# Minibinder design against a periplasmic divalent cation tolerance protein

The starting design was a 64-residue minibinder set against a mostly helical patch on the periplasmic divalent cation tolerance protein of Myceligenerans xiligouense. All structures and binding effects here were computed, and none should be taken as an experimental result.

Target: MEGRADPGLVQVTSMFDDEAAALELAEGAVQARLAASAQVEGPITSVYRLEGEIHREREWRLVLKTRPALVDHLVLHVRALHTCDVPEIIVTPIVGAGIEYAAWATGGHDEPTRRTARSPGALS

Starting binder: GELEVKVTEEQRLILVDALLKYLNSPESKEDKEAARLFRGIYQVLERGYKTFVIDKDGNVKPKN

This is the structural model for those sequences.
Amino acid sequence: MEGRADPGLVQVTSMFDDEAAALELAEGAVQARLAASAQVEGPITSVYRLEGEIHREREWRLVLKTRPALVDHLVLHVRALHTCDVPEIIVTPIVGAGIEYAAWATGGHDEPTRRTARSPGALS
Amino acid sequence: GELEVKVTEEQRLILVDALLKYLNSPESKEDKEAARLFRGIYQVLERGYKTFVIDKDGNVKPKN
Repeated sequence: MEGRADPGLVQVTSMFDDEAAALELAEGAVQARLAASAQVEGPITSVYRLEGEIHREREWRLVLKTRPALVDHLVLHVRALHTCDVPEIIVTPIVGAGIEYAAWATGGHDEPTRRTARSPGALS
Repeated sequence: GELEVKVTEEQRLILVDALLKYLNSPESKEDKEAARLFRGIYQVLERGYKTFVIDKDGNVKPKN
């Protein structure tokens, strides 16, 4: 893994039963500069036990990358706009990232950057 | 009838903070119509818009 230092990034995830809702929140969070980037993954199959039975449901995962200082605000933002009363929202540390990507992601929230059609993360 | 609302940047920041707190409070679950309206306003203001329109049905849309 490139970059041995703390990249200054955190991942926040939430689950949706509707792709459009996840996408709306993803776009809004980036536009509001609460997240450097957002991904919507899916459909995926969620498996869980409820009332004695095993359920399989189609869901979409919203994945947000942001700075630690913004996490509390971002979590409240996701809760405020989520379709569920008690949404799954999980915060996961990012233990490492490429130096150039991390610089973009921690700086891009505050300073818009003109780029080619690709993300500046060196890997695109 | 549509209602057009303009705010300053200072007003936008104050409203965003207040609306976010309200939407995360138990009070927002007591009046679904009010919560829906305030959620719409929060969404446009948090995205950086300072002018928005509220239509007769309470739908909120940004205006450049």

From the binder's first helix, L20, L23 and N24 met target L76, R79 and A80. From its third helix, R39, Y42 and Q43 gathered around target L81, with hydrogen bonds from R39 to the target A80 backbone and from Y42 to target H77. Farther along, binder E46, R47 and Y49 faced target E24, G28, Q31 and A32.

Every mutation was made in the binder and judged against the current lead, initially this starting design.

## Design 1: Q43R/E46M

Q43R/E46M was predicted to be helpful and became the current lead. In the third helix, Q43 had rested on target L81, whereas R43 formed a salt bridge with target E24, which R47 gave up. E46 had touched only target A32, while M46 also reached target G28 and H77. The new charge pairing or the broader nonpolar contact could have contributed, but their effects were not separated.

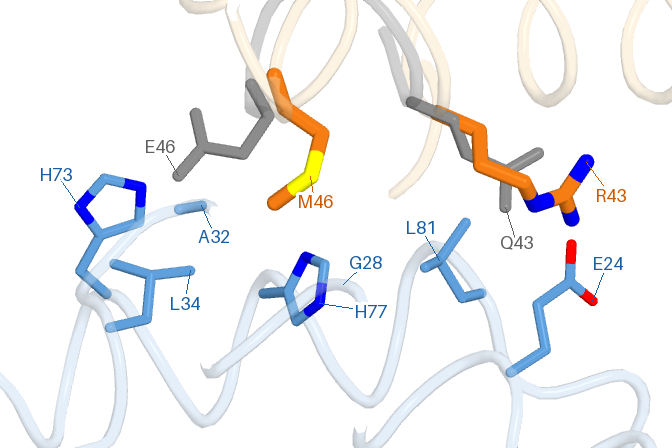
Q43R/E46M near target E24, G28, A32 and H77, with old side chains gray, new ones orange and target residues blue. Throughout, dashed lines are the polar contacts of just the one model drawn; the discussion ignores those that don't recur across predictions.

## Design 2: L23Y/R39Y

The prediction for L23Y/R39Y was severely harmful, and no reliable binding arrangement emerged. L23 had lain against target A80, while R39 had bonded to that residue's backbone and leaned on target L81. Two stiff rings may have fitted poorly there, though neither could be blamed individually.

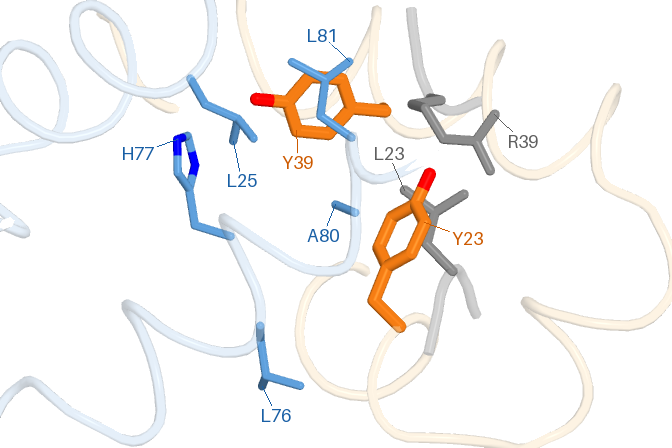
L23Y/R39Y near target A80 and L81.

## Design 3: Y42E

On its own, Y42E was predicted to be very harmful. The tyrosine had hydrogen-bonded to target H77 and covered both it and target L81, and without it the binder could not be placed with confidence. Glutamate probably lacked the reach and flat surface needed, while bringing a charge next to a leucine.

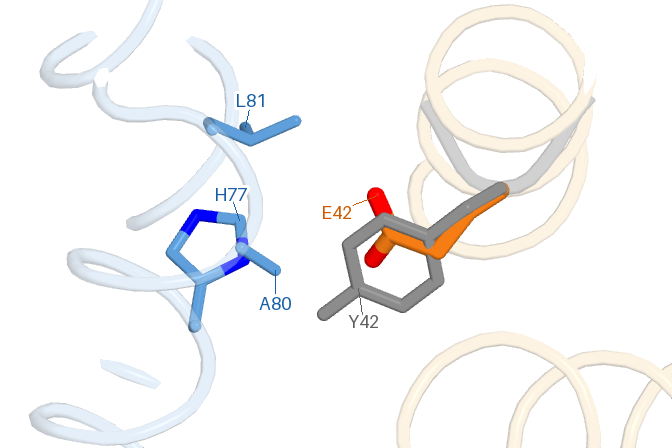
Y42E laid onto the earlier design's pose, beside target H77, A80 and L81.

## Design 4: N24D/R47S

N24D/R47S was predicted to do great harm, leaving the binder's position uncertain. N24 had hydrogen-bonded to target R79 and the L76 backbone, and R47 to target Q31 and the E24 backbone. Aspartate cannot donate hydrogen bonds as asparagine does, and serine is far shorter than arginine, so both sites may have suffered.

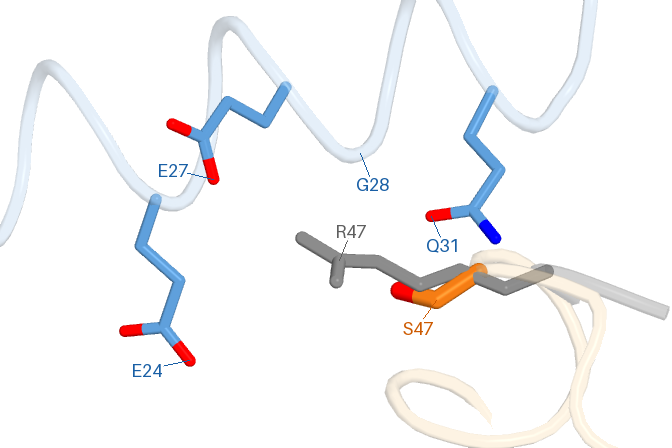
R47S near target E24, G28 and Q31.

## Design 5: L23F/R39I

L23F/R39I came out as strongly harmful in the prediction, with no dependable complex to inspect. Phenylalanine added bulk where L23 had met target A80, and isoleucine could not supply the hydrogen bond R39 had made to that residue's backbone. Either might have been responsible.

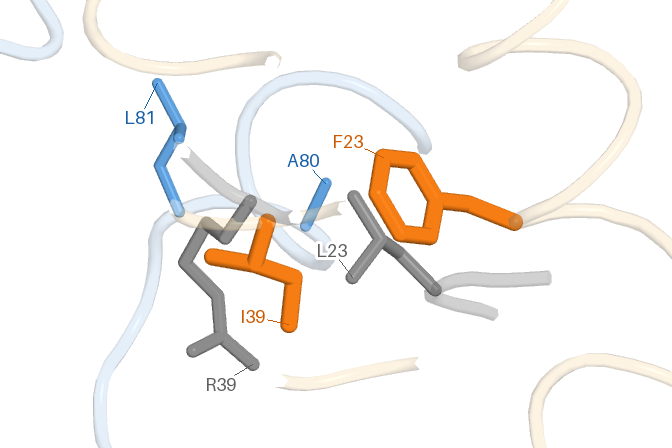
L23F/R39I beside target A80 and L81.

## Design 6: L20A

Trimming the first helix with L20A was predicted to be very harmful. A20 still touched target L76 and now also H77, and binder D17 and K21 made new contacts. However, R39 lost target L81, M46 lost target A32, and R47 lost its bond to the target E24 backbone. Leucine may have served as a spacer that kept both helices properly seated.

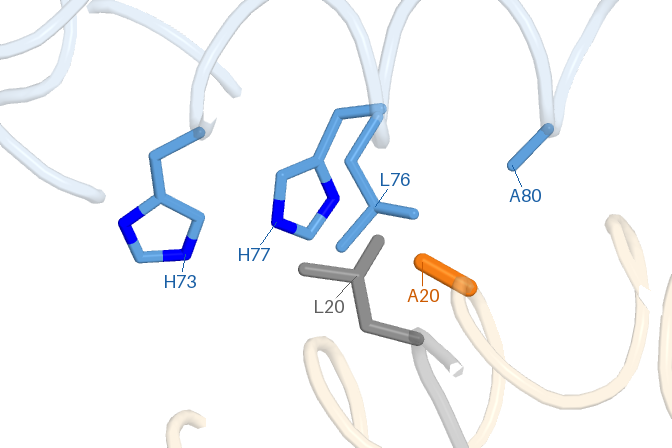
L20A near target H73, L76 and H77.

## Design 7: R47H

R47H was predicted to be harmful. Histidine stayed against target G28 and Q31 but lost the hydrogen bonds to Q31 and the E24 backbone, while binder M46 slipped off target A32. The shorter ring apparently could not span the site as arginine had.

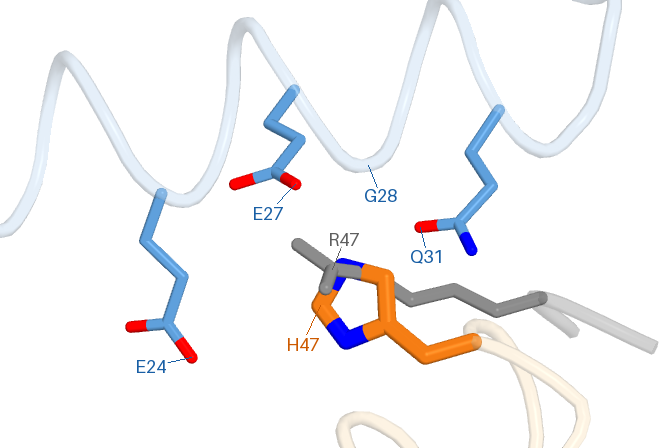
R47H facing target E24, G28 and Q31.

## Design 8: R43M

The computed effect of R43M was harmful. Methionine touched target E24 and L81 but could not form the salt bridge with E24. Binder R47 meanwhile switched from backbone to side chain in bonding to target Q31. The missing positive charge was the likeliest cause.

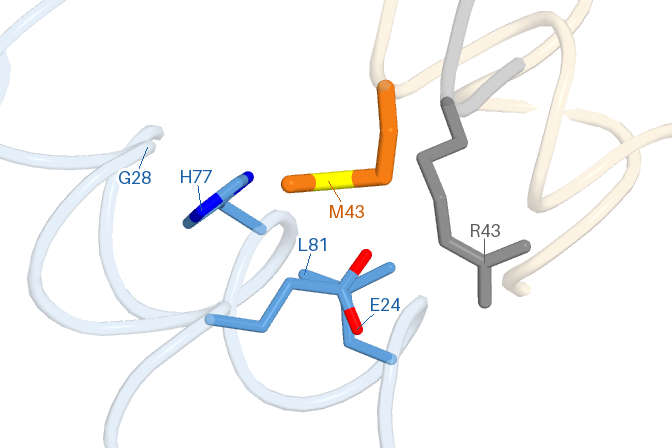
R43M near target E24 and L81.

## Design 9: R39I/Y42M

Together, R39I/Y42M were predicted to be highly harmful, and the binder found no convincing placement. R39 and Y42 had hydrogen-bonded to the target A80 backbone and H77, respectively, while both touched target L81. Nonpolar replacements gave up both bonds, suggesting that hydrophobic contact alone was insufficient here.

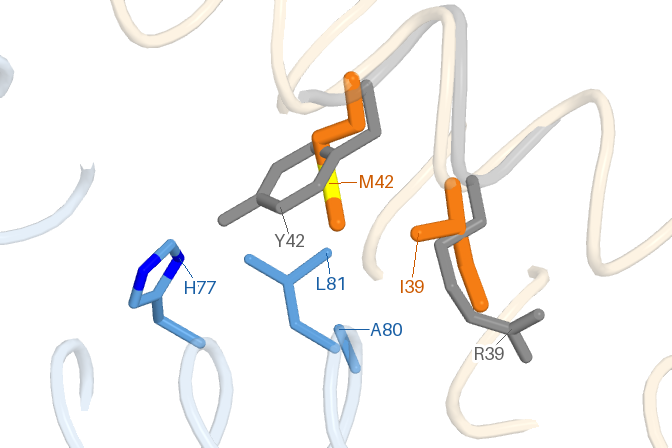
R39I/Y42M laid onto the earlier design's pose, near target H77, A80 and L81.

## Design 10: R43K

R43K was predicted to be harmless, scarcely differing from the current lead, which kept its arginine. Lysine preserved the salt bridge with target E24 and also touched target L81. Set beside methionine, this suggested that the charge mattered more than the exact shape carrying it.

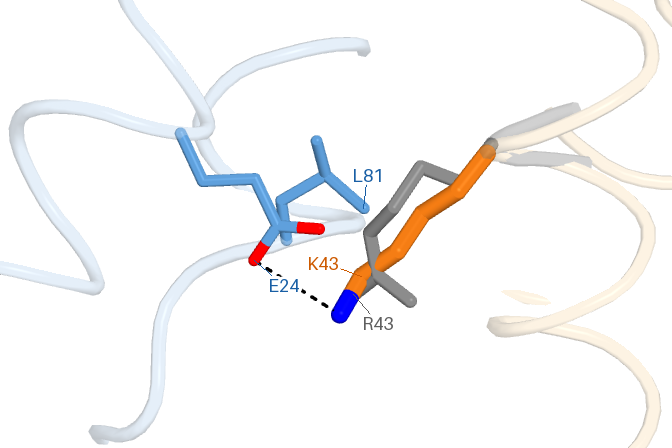
R43K beside target E24 and L81.

## Design 11: Y42R/R47H

For Y42R/R47H, the predicted harm was large, and the binding geometry was unresolved. Arginine replaced the ring that had covered target H77 and L81, while histidine replaced the long link to the target E24 backbone. R47H alone had been less damaging, so Y42R probably added to the loss.

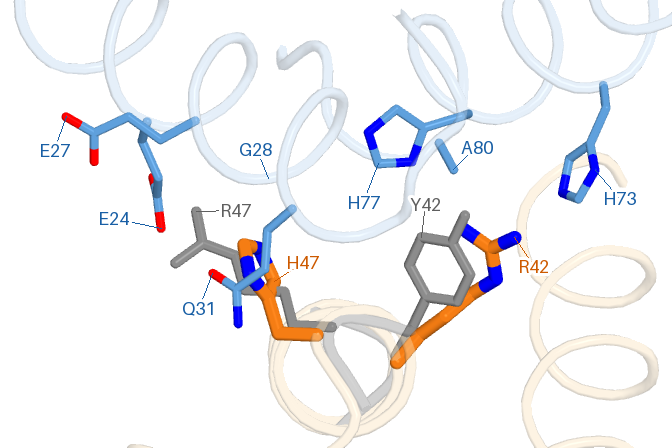
Y42R/R47H laid onto the earlier design's pose, near target E24, G28, Q31 and H77.

## Design 12: L20F

L20F was predicted to be severely harmful, yielding no trustworthy complex. The contact between L20 and target L76 looked purely hydrophobic, yet a larger hydrophobic group could not substitute. Since alanine had also fared badly, the site seemed to need a side chain of about leucine's size.

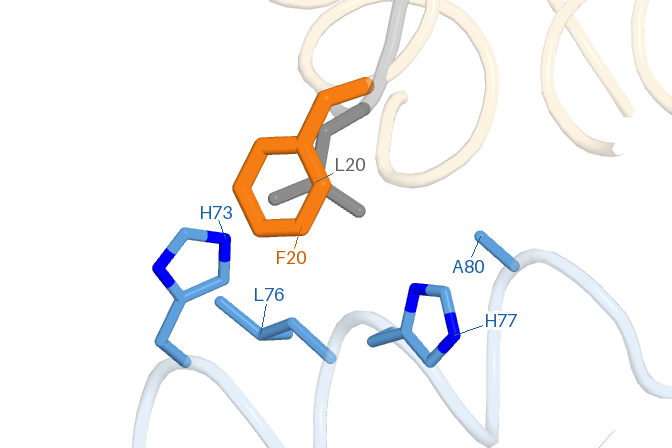
L20F near target H73, L76 and H77.

## Design 13: N24I/M46L

The pair N24I/M46L was also predicted to be very harmful, and its placement remained in doubt. Isoleucine could not reproduce the hydrogen bonds from N24 to target L76 and R79. Leucine introduced a branch where M46 had lain along target G28, A32 and H77. Their shares of the damage were unknown.

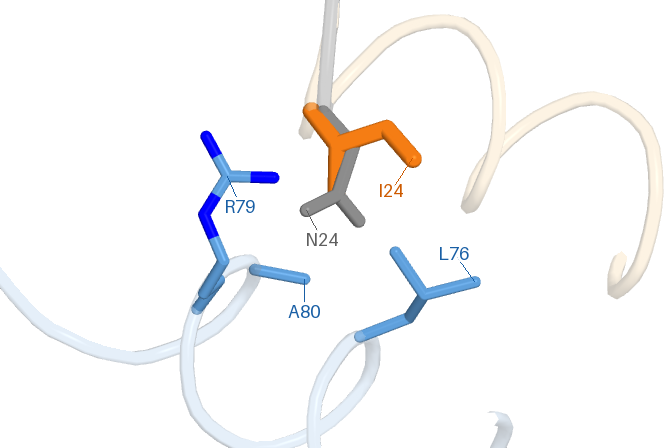
N24I laid onto the earlier design's pose, by target L76, R79 and A80.

## Design 14: N24D/Y42T

N24D/Y42T had a large harmful effect in the prediction and gave no credible binding mode. Aspartate might have paired with target R79, but could not donate a hydrogen bond to the target L76 backbone. Threonine was probably too short to replace Y42 against target H77 and L81.

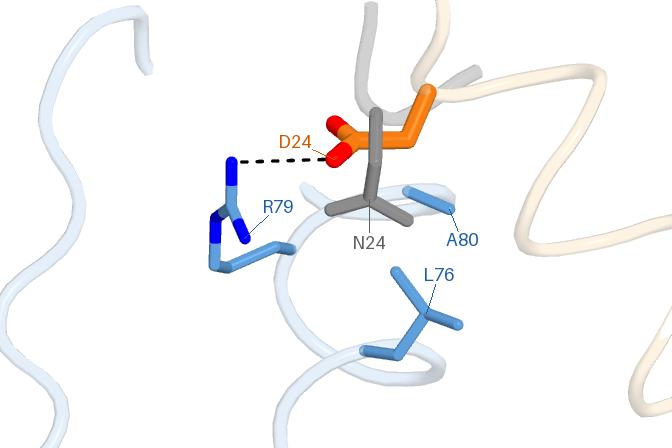
N24D near target L76, R79 and A80.

## Design 15: K50T/P62A

K50T/P62A was predicted to be helpful, and both mutations entered the current lead. Position 50 lay in a loop and position 62 in the third strand, and neither touched the target consistently before or after. The contacts did not explain the gain, though an effect on the binder's own fold was possible.

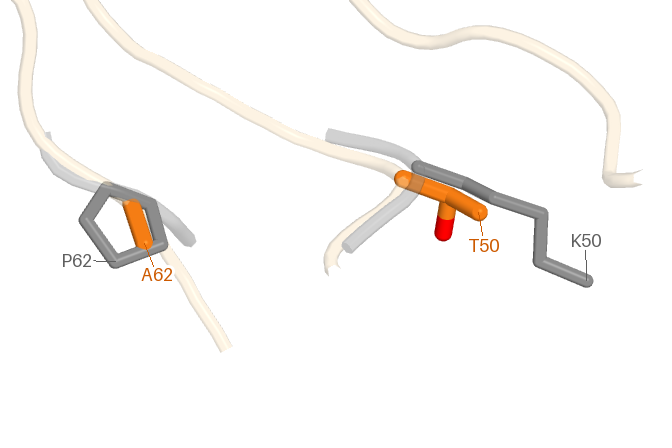
K50T/P62A, with no target residue close enough to be drawn.

## Design 16: M46S

M46S proved helpful in the prediction and was carried forward. Methionine had lain against target G28, A32 and H77, whereas serine only grazed the last two. Binder Y49 now touched and hydrogen-bonded to target Q31, R43 shifted its nonpolar contact from target E24 to L81 while keeping its salt bridge, and R47 lost a contact with target E27. The smaller side chain may have let its neighbors settle better.

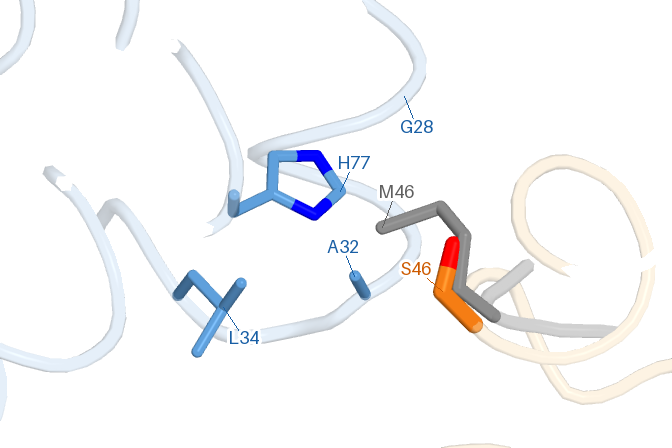
M46S near target G28, A32 and H77.

## Design 17: N24M

N24M was predicted to be harmful. Methionine lay against target L76, R79 and A80 but gave up asparagine's hydrogen bonds, and binder Y49 no longer rested on target Q31. Neither the wider contact nor a new bond from R47 to target Q31 seemed to compensate, pointing to a polar role for binder position 24.

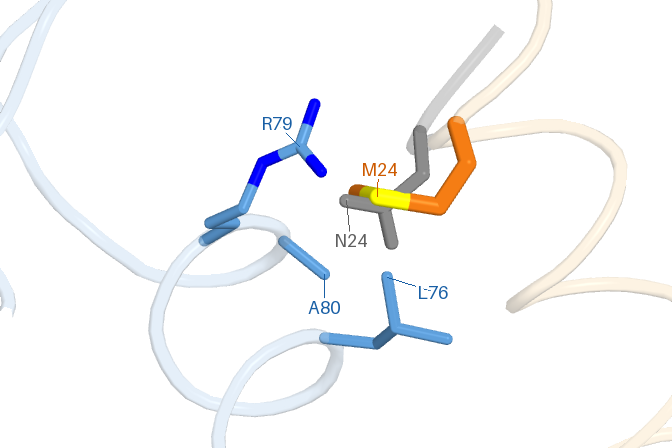
N24M beside target L76, R79 and A80.

## Design 18: R43F

Introducing R43F was harmful by prediction. The ring touched target E24 and L81, but the salt bridge with E24 was gone. As with methionine, a nonpolar side chain apparently could not make up for the charge.

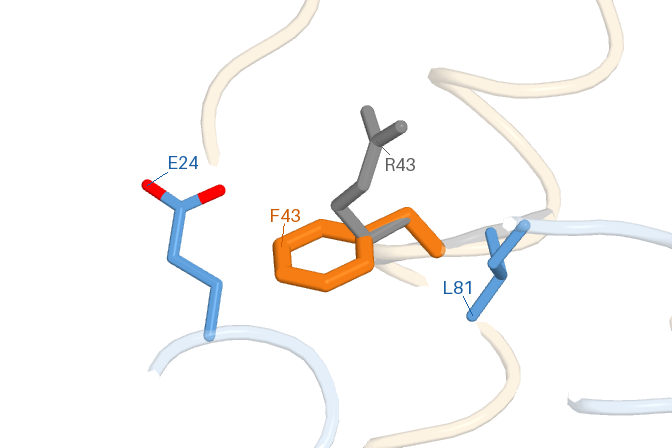
R43F near target E24 and L81, with the old binder laid onto the new pose.

## Design 19: L20M/R47E

L20M/R47E was predicted to be harmful. M20 kept the contact with target L76 and added H73. E47 stayed against target G28 and Q31 but lost the bond to the target E24 backbone, as expected of a side chain unable to donate one. Binder Y49 also left target Q31, while Y42 and R43 gained contacts with target A80 and E24, respectively. The lost hydrogen bonds offered a plausible cause, although neither mutation was tested alone.

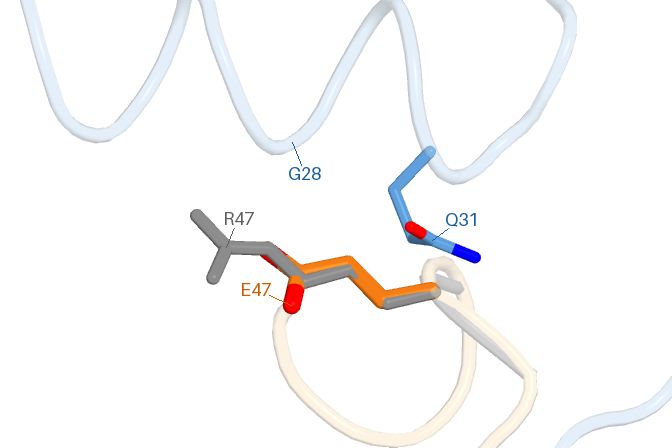
R47E beside target G28 and Q31, with the old binder laid onto the new pose.

## Final design and what the target favors

Design 16 was the best overall, carrying Q43R/E46S/K50T/P62A relative to the start. It was predicted to be far better than the starting binder, and its interface was modelled with confidence.

Final binder: GELEVKVTEEQRLILVDALLKYLNSPESKEDKEAARLFRGIYRVLSRGYTTFVIDKDGNVKAKN

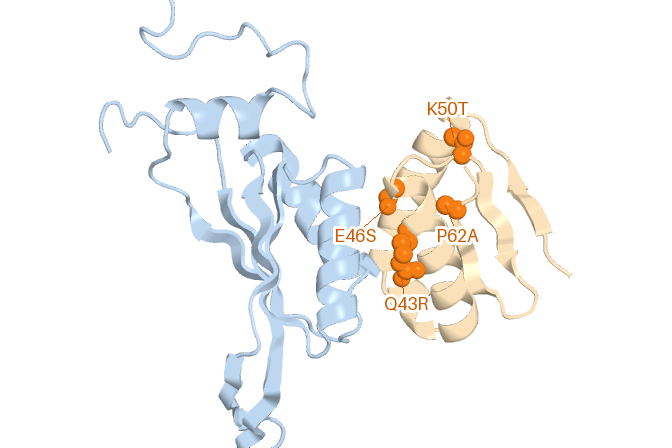
The whole final complex, with the target pale blue, the binder pale orange and side chains that differ from the start as orange spheres.

On the binder's first helix, the predictions favored leucine at 20 against target L76, and asparagine at 24 to hydrogen-bond with target R79 and the L76 backbone. On the third helix, they favored tyrosine at 42 against target H77 and L81, arginine or lysine at 43 to pair with target E24, and arginine at 47 to reach the E24 backbone. A small serine was preferred to methionine at 46, with binder Y49 bonding to target Q31. Binder L23 and R39 looked worth keeping around target A80, though they were only ever changed in pairs of mutations.

The changes to avoid, according to the predictions, were a much smaller or an aromatic side chain at binder position 20, an acid in place of Y42, a shorter side chain at 47, and nonpolar residues that gave up the hydrogen bonds at 24 or the salt bridge at 43.